User: A phenylalanine sits on a strand in the binding site of this target, the DUF600 domain-containing protein from Capnocytophaga canimorsus. How does a 69-residue minibinder meet it?

Target: MNTIEKHLTELCKKAIGEVSSEYWENISINITAIRKFVEVKAFYEEKGNFISFGSDVAFEALKLREEMYKLSPEKGAWFSAFLTIESNGQFHTHFEYDEKPKFDIEPSKEKYIDDLKTFPREEHLIPQWLKDIINS

Starting binder: MSEEERRERNERERERIIEKYGPRIQEAQKRADLGPAGQAEFRRLNAEYQREMSKIPNSGHELYHLPLD

Model: That residue, F37, touches both binder helices and a short binder strand, which pairs with the target backbone at V38 and V40. The helices also reach the target loop from D104 to S108. All structures and binding changes here come from a computational model of the interface, not from measurement.

User: What does swapping binder L to F at position 66 do?

Model: It is predicted to be advantageous, and becomes the working design. Just past the binder strand, F66 keeps the leucine's backbone hydrogen bond to target K36 and its packing against K36, A58, F59 and L62. The larger ring probably fills this mostly hydrophobic patch more fully.

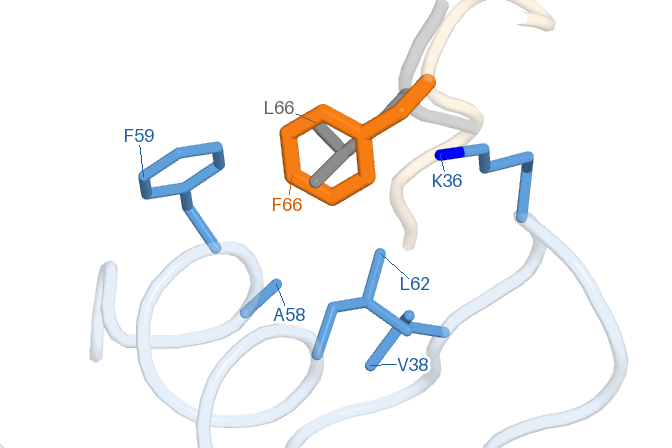
L to F at position 66 near target K36, A58, F59 and L62, with the old side chain gray, the new orange and target residues blue. Here and below, any dashes link polar atoms that lie close in one sampled model; the text counts only contacts that most of the models share.

User: And F to Y at position 42?

Model: The predicted effect is strongly negative. F42, on the second helix, rests against target F37, whereas the mutant cannot be placed reliably. The added hydroxyl may be hard to accommodate there.

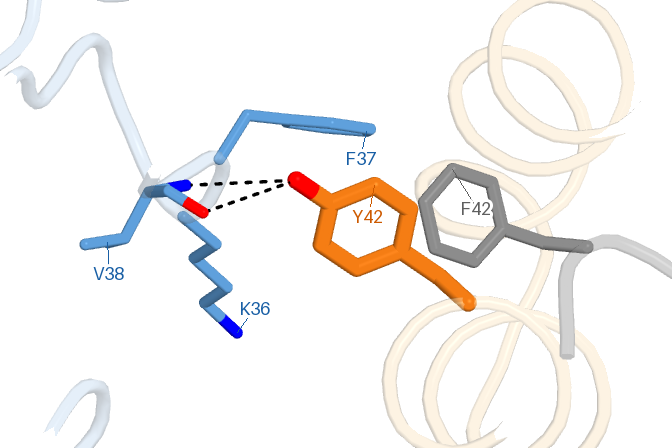
F to Y at position 42, with target K36, F37 and V38.

User: What about F to I at position 42 with Y to L at position 49?

Model: This mutant is a much poorer predicted binder. The original rings lie against target F37 and I105 respectively, and no dependable complex emerges without them. Smaller side chains may leave gaps, though neither swap can be singled out.

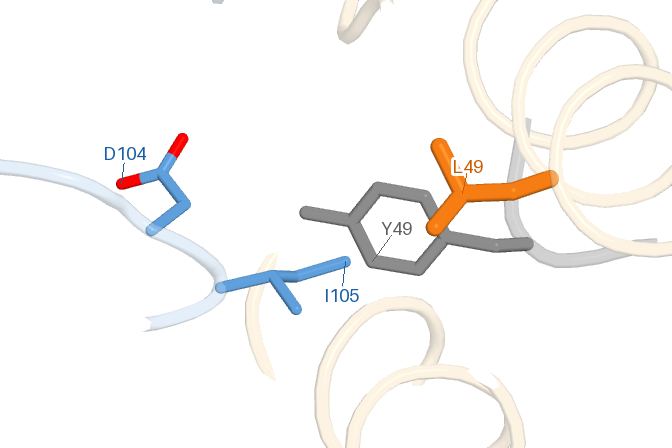
Y to L at position 49, with target D104 and I105.

User: How does E to Y at position 62 fare?

Model: It scores far below the working design. Like the glutamate, this strand tyrosine pairs with the backbone of target V40 and touches G54. Binder N58 loses a hydrogen bond to target S52, and binder H61 leaves target E39, but these shifts hardly explain so large a drop.

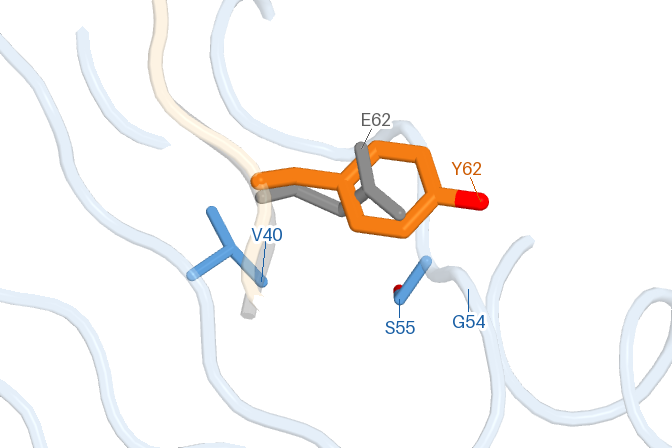
E to Y at position 62, with target V40, G54 and S55.

User: Suppose D to S at position 33 comes with E to K at position 62?

Model: The pair is predicted to be damaging. On the first helix, position 33 trades a salt bridge with target K111 for a hydrogen bond, while position 62 loses its steady hold on target V40 and G54. Either could contribute.

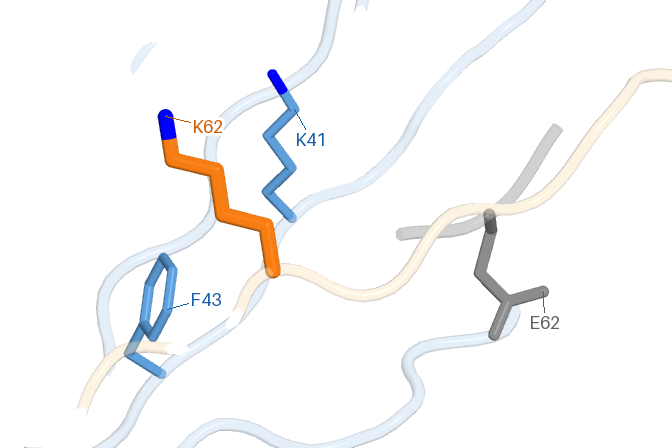
E to K at position 62, with the old binder laid onto the new pose and target K41 and F43 drawn.

User: What happens with Y to H at position 49?

Model: Predicted binding falls sharply. Histidine still touches target I105, but a smaller, more polar ring probably covers it less well. Binder N58 and H61 also lose hydrogen bonds to target S52 and D104.

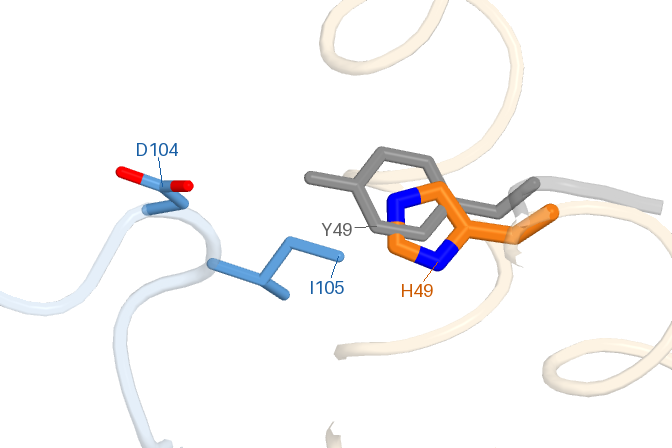
Y to H at position 49, with target D104 and I105.

User: And Q to K at position 29?

Model: This is predicted to be severely damaging. The first-helix glutamine fits against target F37 and P107 and hydrogen bonds to the S108 backbone. With lysine the binding arrangement is uncertain, perhaps because a positive charge near target K111 replaces a neutral amide.

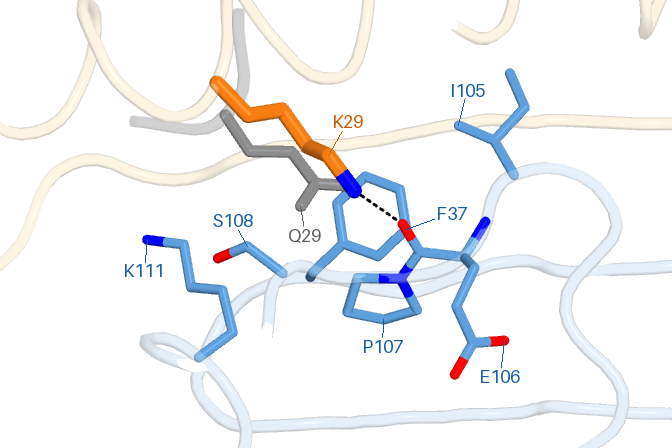
Q to K at position 29, with target F37, P107, S108 and K111.

User: How about I to Y at position 25 plus Q to H at position 26?

Model: The mutant scores far below the working design. On the first helix, I25 meets target I105, while Q26 bonds to the target's E106 backbone and touches S108. No trustworthy placement remains. Crowding by tyrosine is plausible, but both positions change.

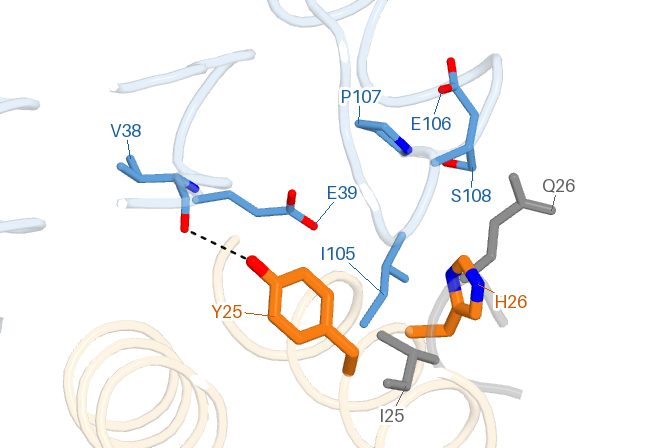
I to Y at position 25 and Q to H at position 26, with target I105 through S108.

User: What if Q to H at position 26 accompanies K to R at position 30?

Model: That is predicted to be tolerated, with no clear gain, so the working design stays. H26 preserves the glutamine's contacts, and R30 leans on target S108, which the lysine only grazes. This points to tyrosine 25 as the likelier problem in the previous mutant.

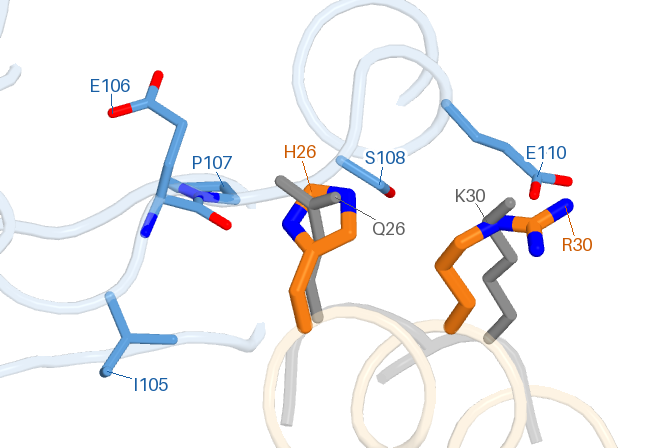
Q to H at position 26 and K to R at position 30, with target E106, S108 and E110.

User: What does Y to E at position 49 do?

Model: Its predicted effect is heavily negative. The ring against target I105 is gone, and the complex is no longer reliably modelled. Glutamate suits that nonpolar surface poorly and may be repelled by target D104.

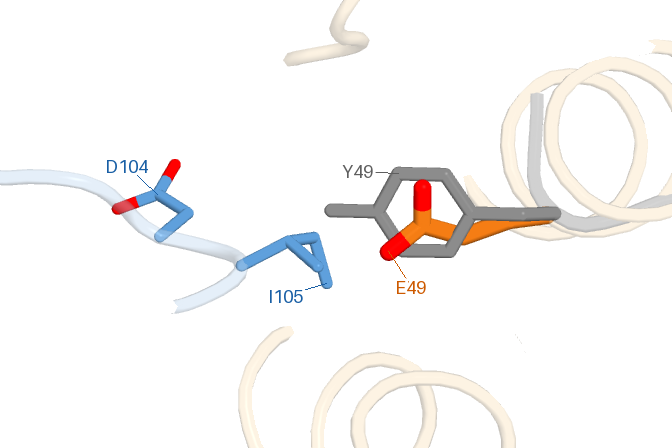
Y to E at position 49, laid onto the earlier design's pose, with target D104 and I105.

User: And I to P at position 18 with Y to F at position 64?

Model: Together they give a poorer predicted binder. Proline only brushes target D104, where isoleucine sits snugly, and may distort the first helix. F64 keeps the strand pairing with target V38 but lacks the tyrosine's hydrogen bonds to D56 and the S55 backbone. Their separate costs are unknown.

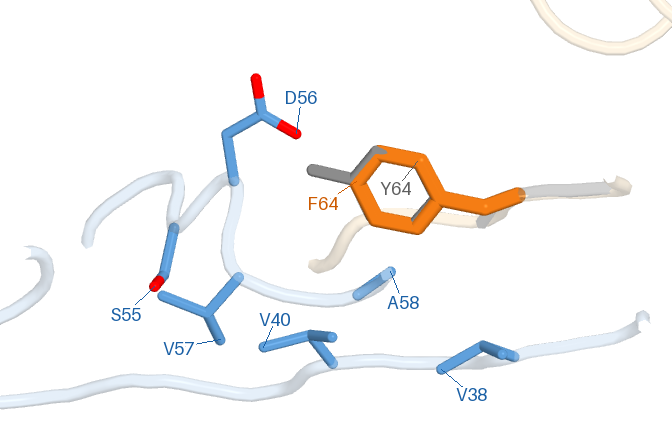
Y to F at position 64, with target V38, S55, D56 and A58.

User: What about E to K at position 62 alone?

Model: It scores above the working design and is carried forward. Lysine retains the contacts with target V40 and G54 and adds a salt bridge to D56, a partner neither glutamate nor tyrosine can match in charge. The earlier loss with this swap therefore traces to serine 33, at least in that pairing.

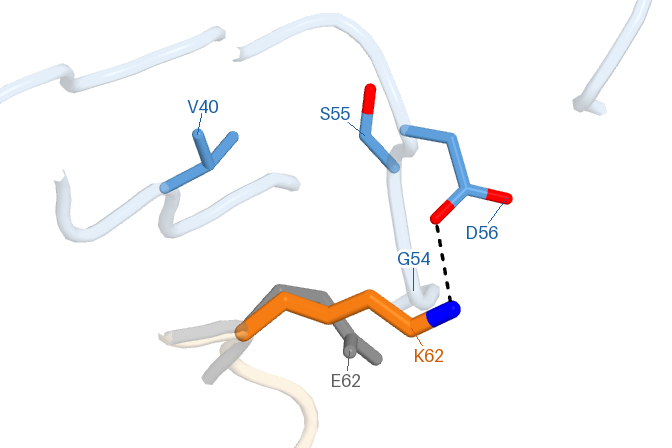
E to K at position 62, with target V40, G54 and D56.

User: How do R to Q at position 14 and N to H at position 58 fare together?

Model: The predicted effect is negative. Position 14, on the first helix, gives up its salt bridge to target D104. In the loop before the strand, H58 touches target I51 and keeps a backbone bond to S52, but loses the asparagine's bonds to the F50 and S52 backbone. Either loss could matter.

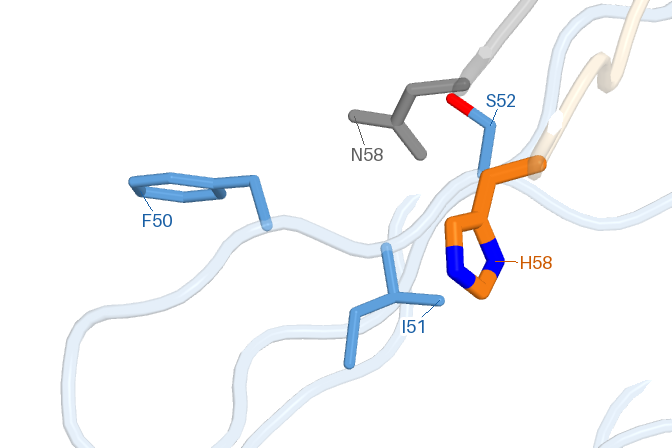
N to H at position 58, with target F50, I51 and S52.

User: And G to K at position 60 with H to F at position 61?

Model: This mutant is a far better predicted binder and becomes the working design. Where glycine makes only glancing contact, K60 lies against target S52 and F53, and its backbone bonds to S52, as that of binder S59 now does. Position 61 shifts from target E39, K41 and D104 to K41 and F43. The loop seems better seated, though the credit cannot be divided.

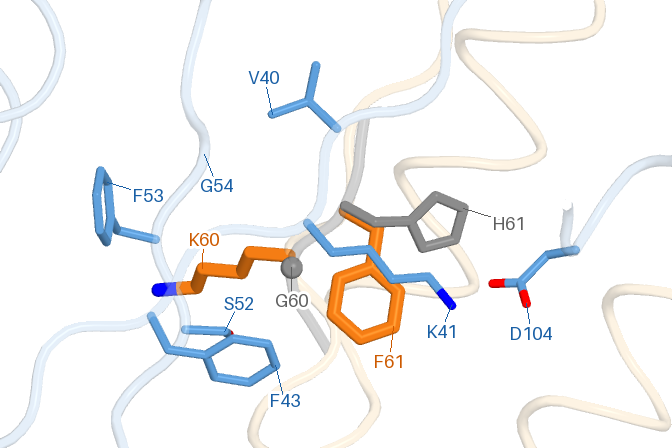
G to K at position 60 and H to F at position 61, with target K41, F43, S52 and F53.

User: What follows from F to M at position 61?

Model: Methionine is predicted to be tolerated, scoring about level, and the working design keeps phenylalanine. M61 touches target E39 instead of K41 and F43, so ring contact with F43 appears dispensable.

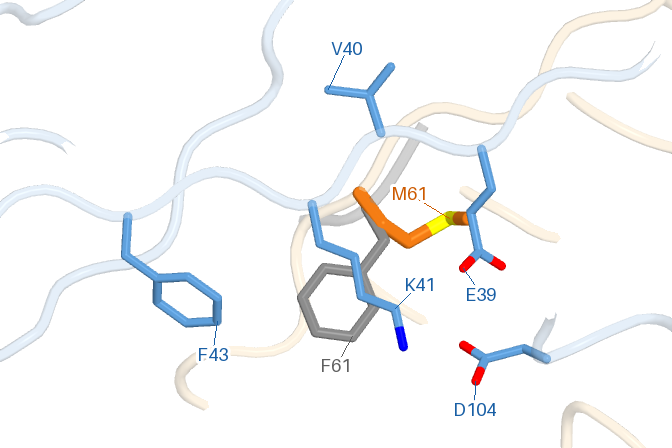
F to M at position 61, with target E39, K41 and F43.

User: And L to Y at position 63?

Model: It is predicted to be very damaging. The strand leucine nestles among target F37, E39 and I105, while tyrosine retains only E39. Binder Q26 and Q29 also lose contacts at target P107 and S108, suggesting that the bulky ring pushes the first helix away.

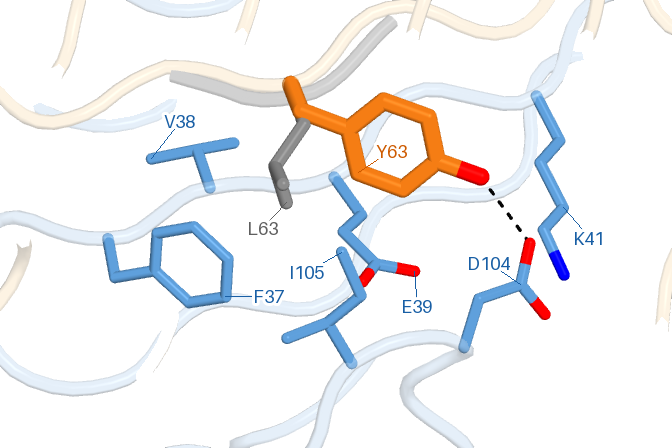
L to Y at position 63, with target F37, E39 and I105.

User: Which design comes out best, and what does this target want?

Model: The best carries G to K at position 60, H to F at position 61, E to K at position 62 and L to F at position 66. It is a far better predicted binder than the start, with a confidently modelled interface.

Final binder: MSEEERRERNERERERIIEKYGPRIQEAQKRADLGPAGQAEFRRLNAEYQREMSKIPNSKFKLYHFPLD

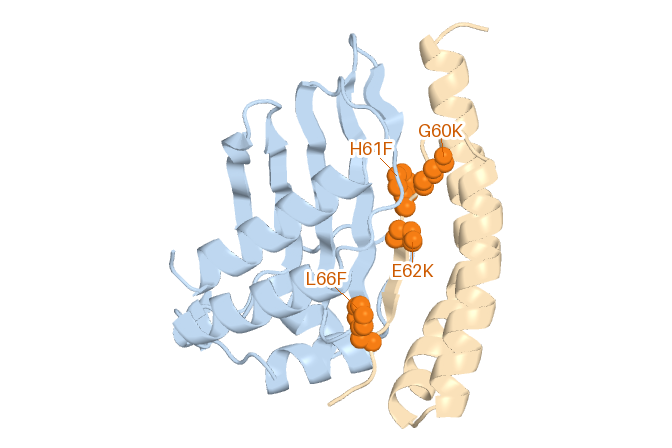
The final complex, with the target pale blue, the binder pale orange and side chains differing from the start as orange spheres.

The predictions favor a binder strand paired with target V38 and V40, and closely fitted hydrophobic side chains around target F37 and I105: binder I25, F42, Y49 and L63. They also favor phenylalanine at 66 against the target's A58, F59 and L62, and lysine at 60 together with a nonpolar residue at 61.

Among the binder's polar residues, they favor neutral Q29 against the target loop, acidic D33 facing target K111 and basic K62 facing target D56. Binder R14, I18, N58 and Y64 seem worth keeping, although each changes only in a pair, while 26 and 30 allow some latitude. The predictions argue against tyrosine at 42, 62, 63 and probably 25, lysine at 29, and smaller or charged residues at 49.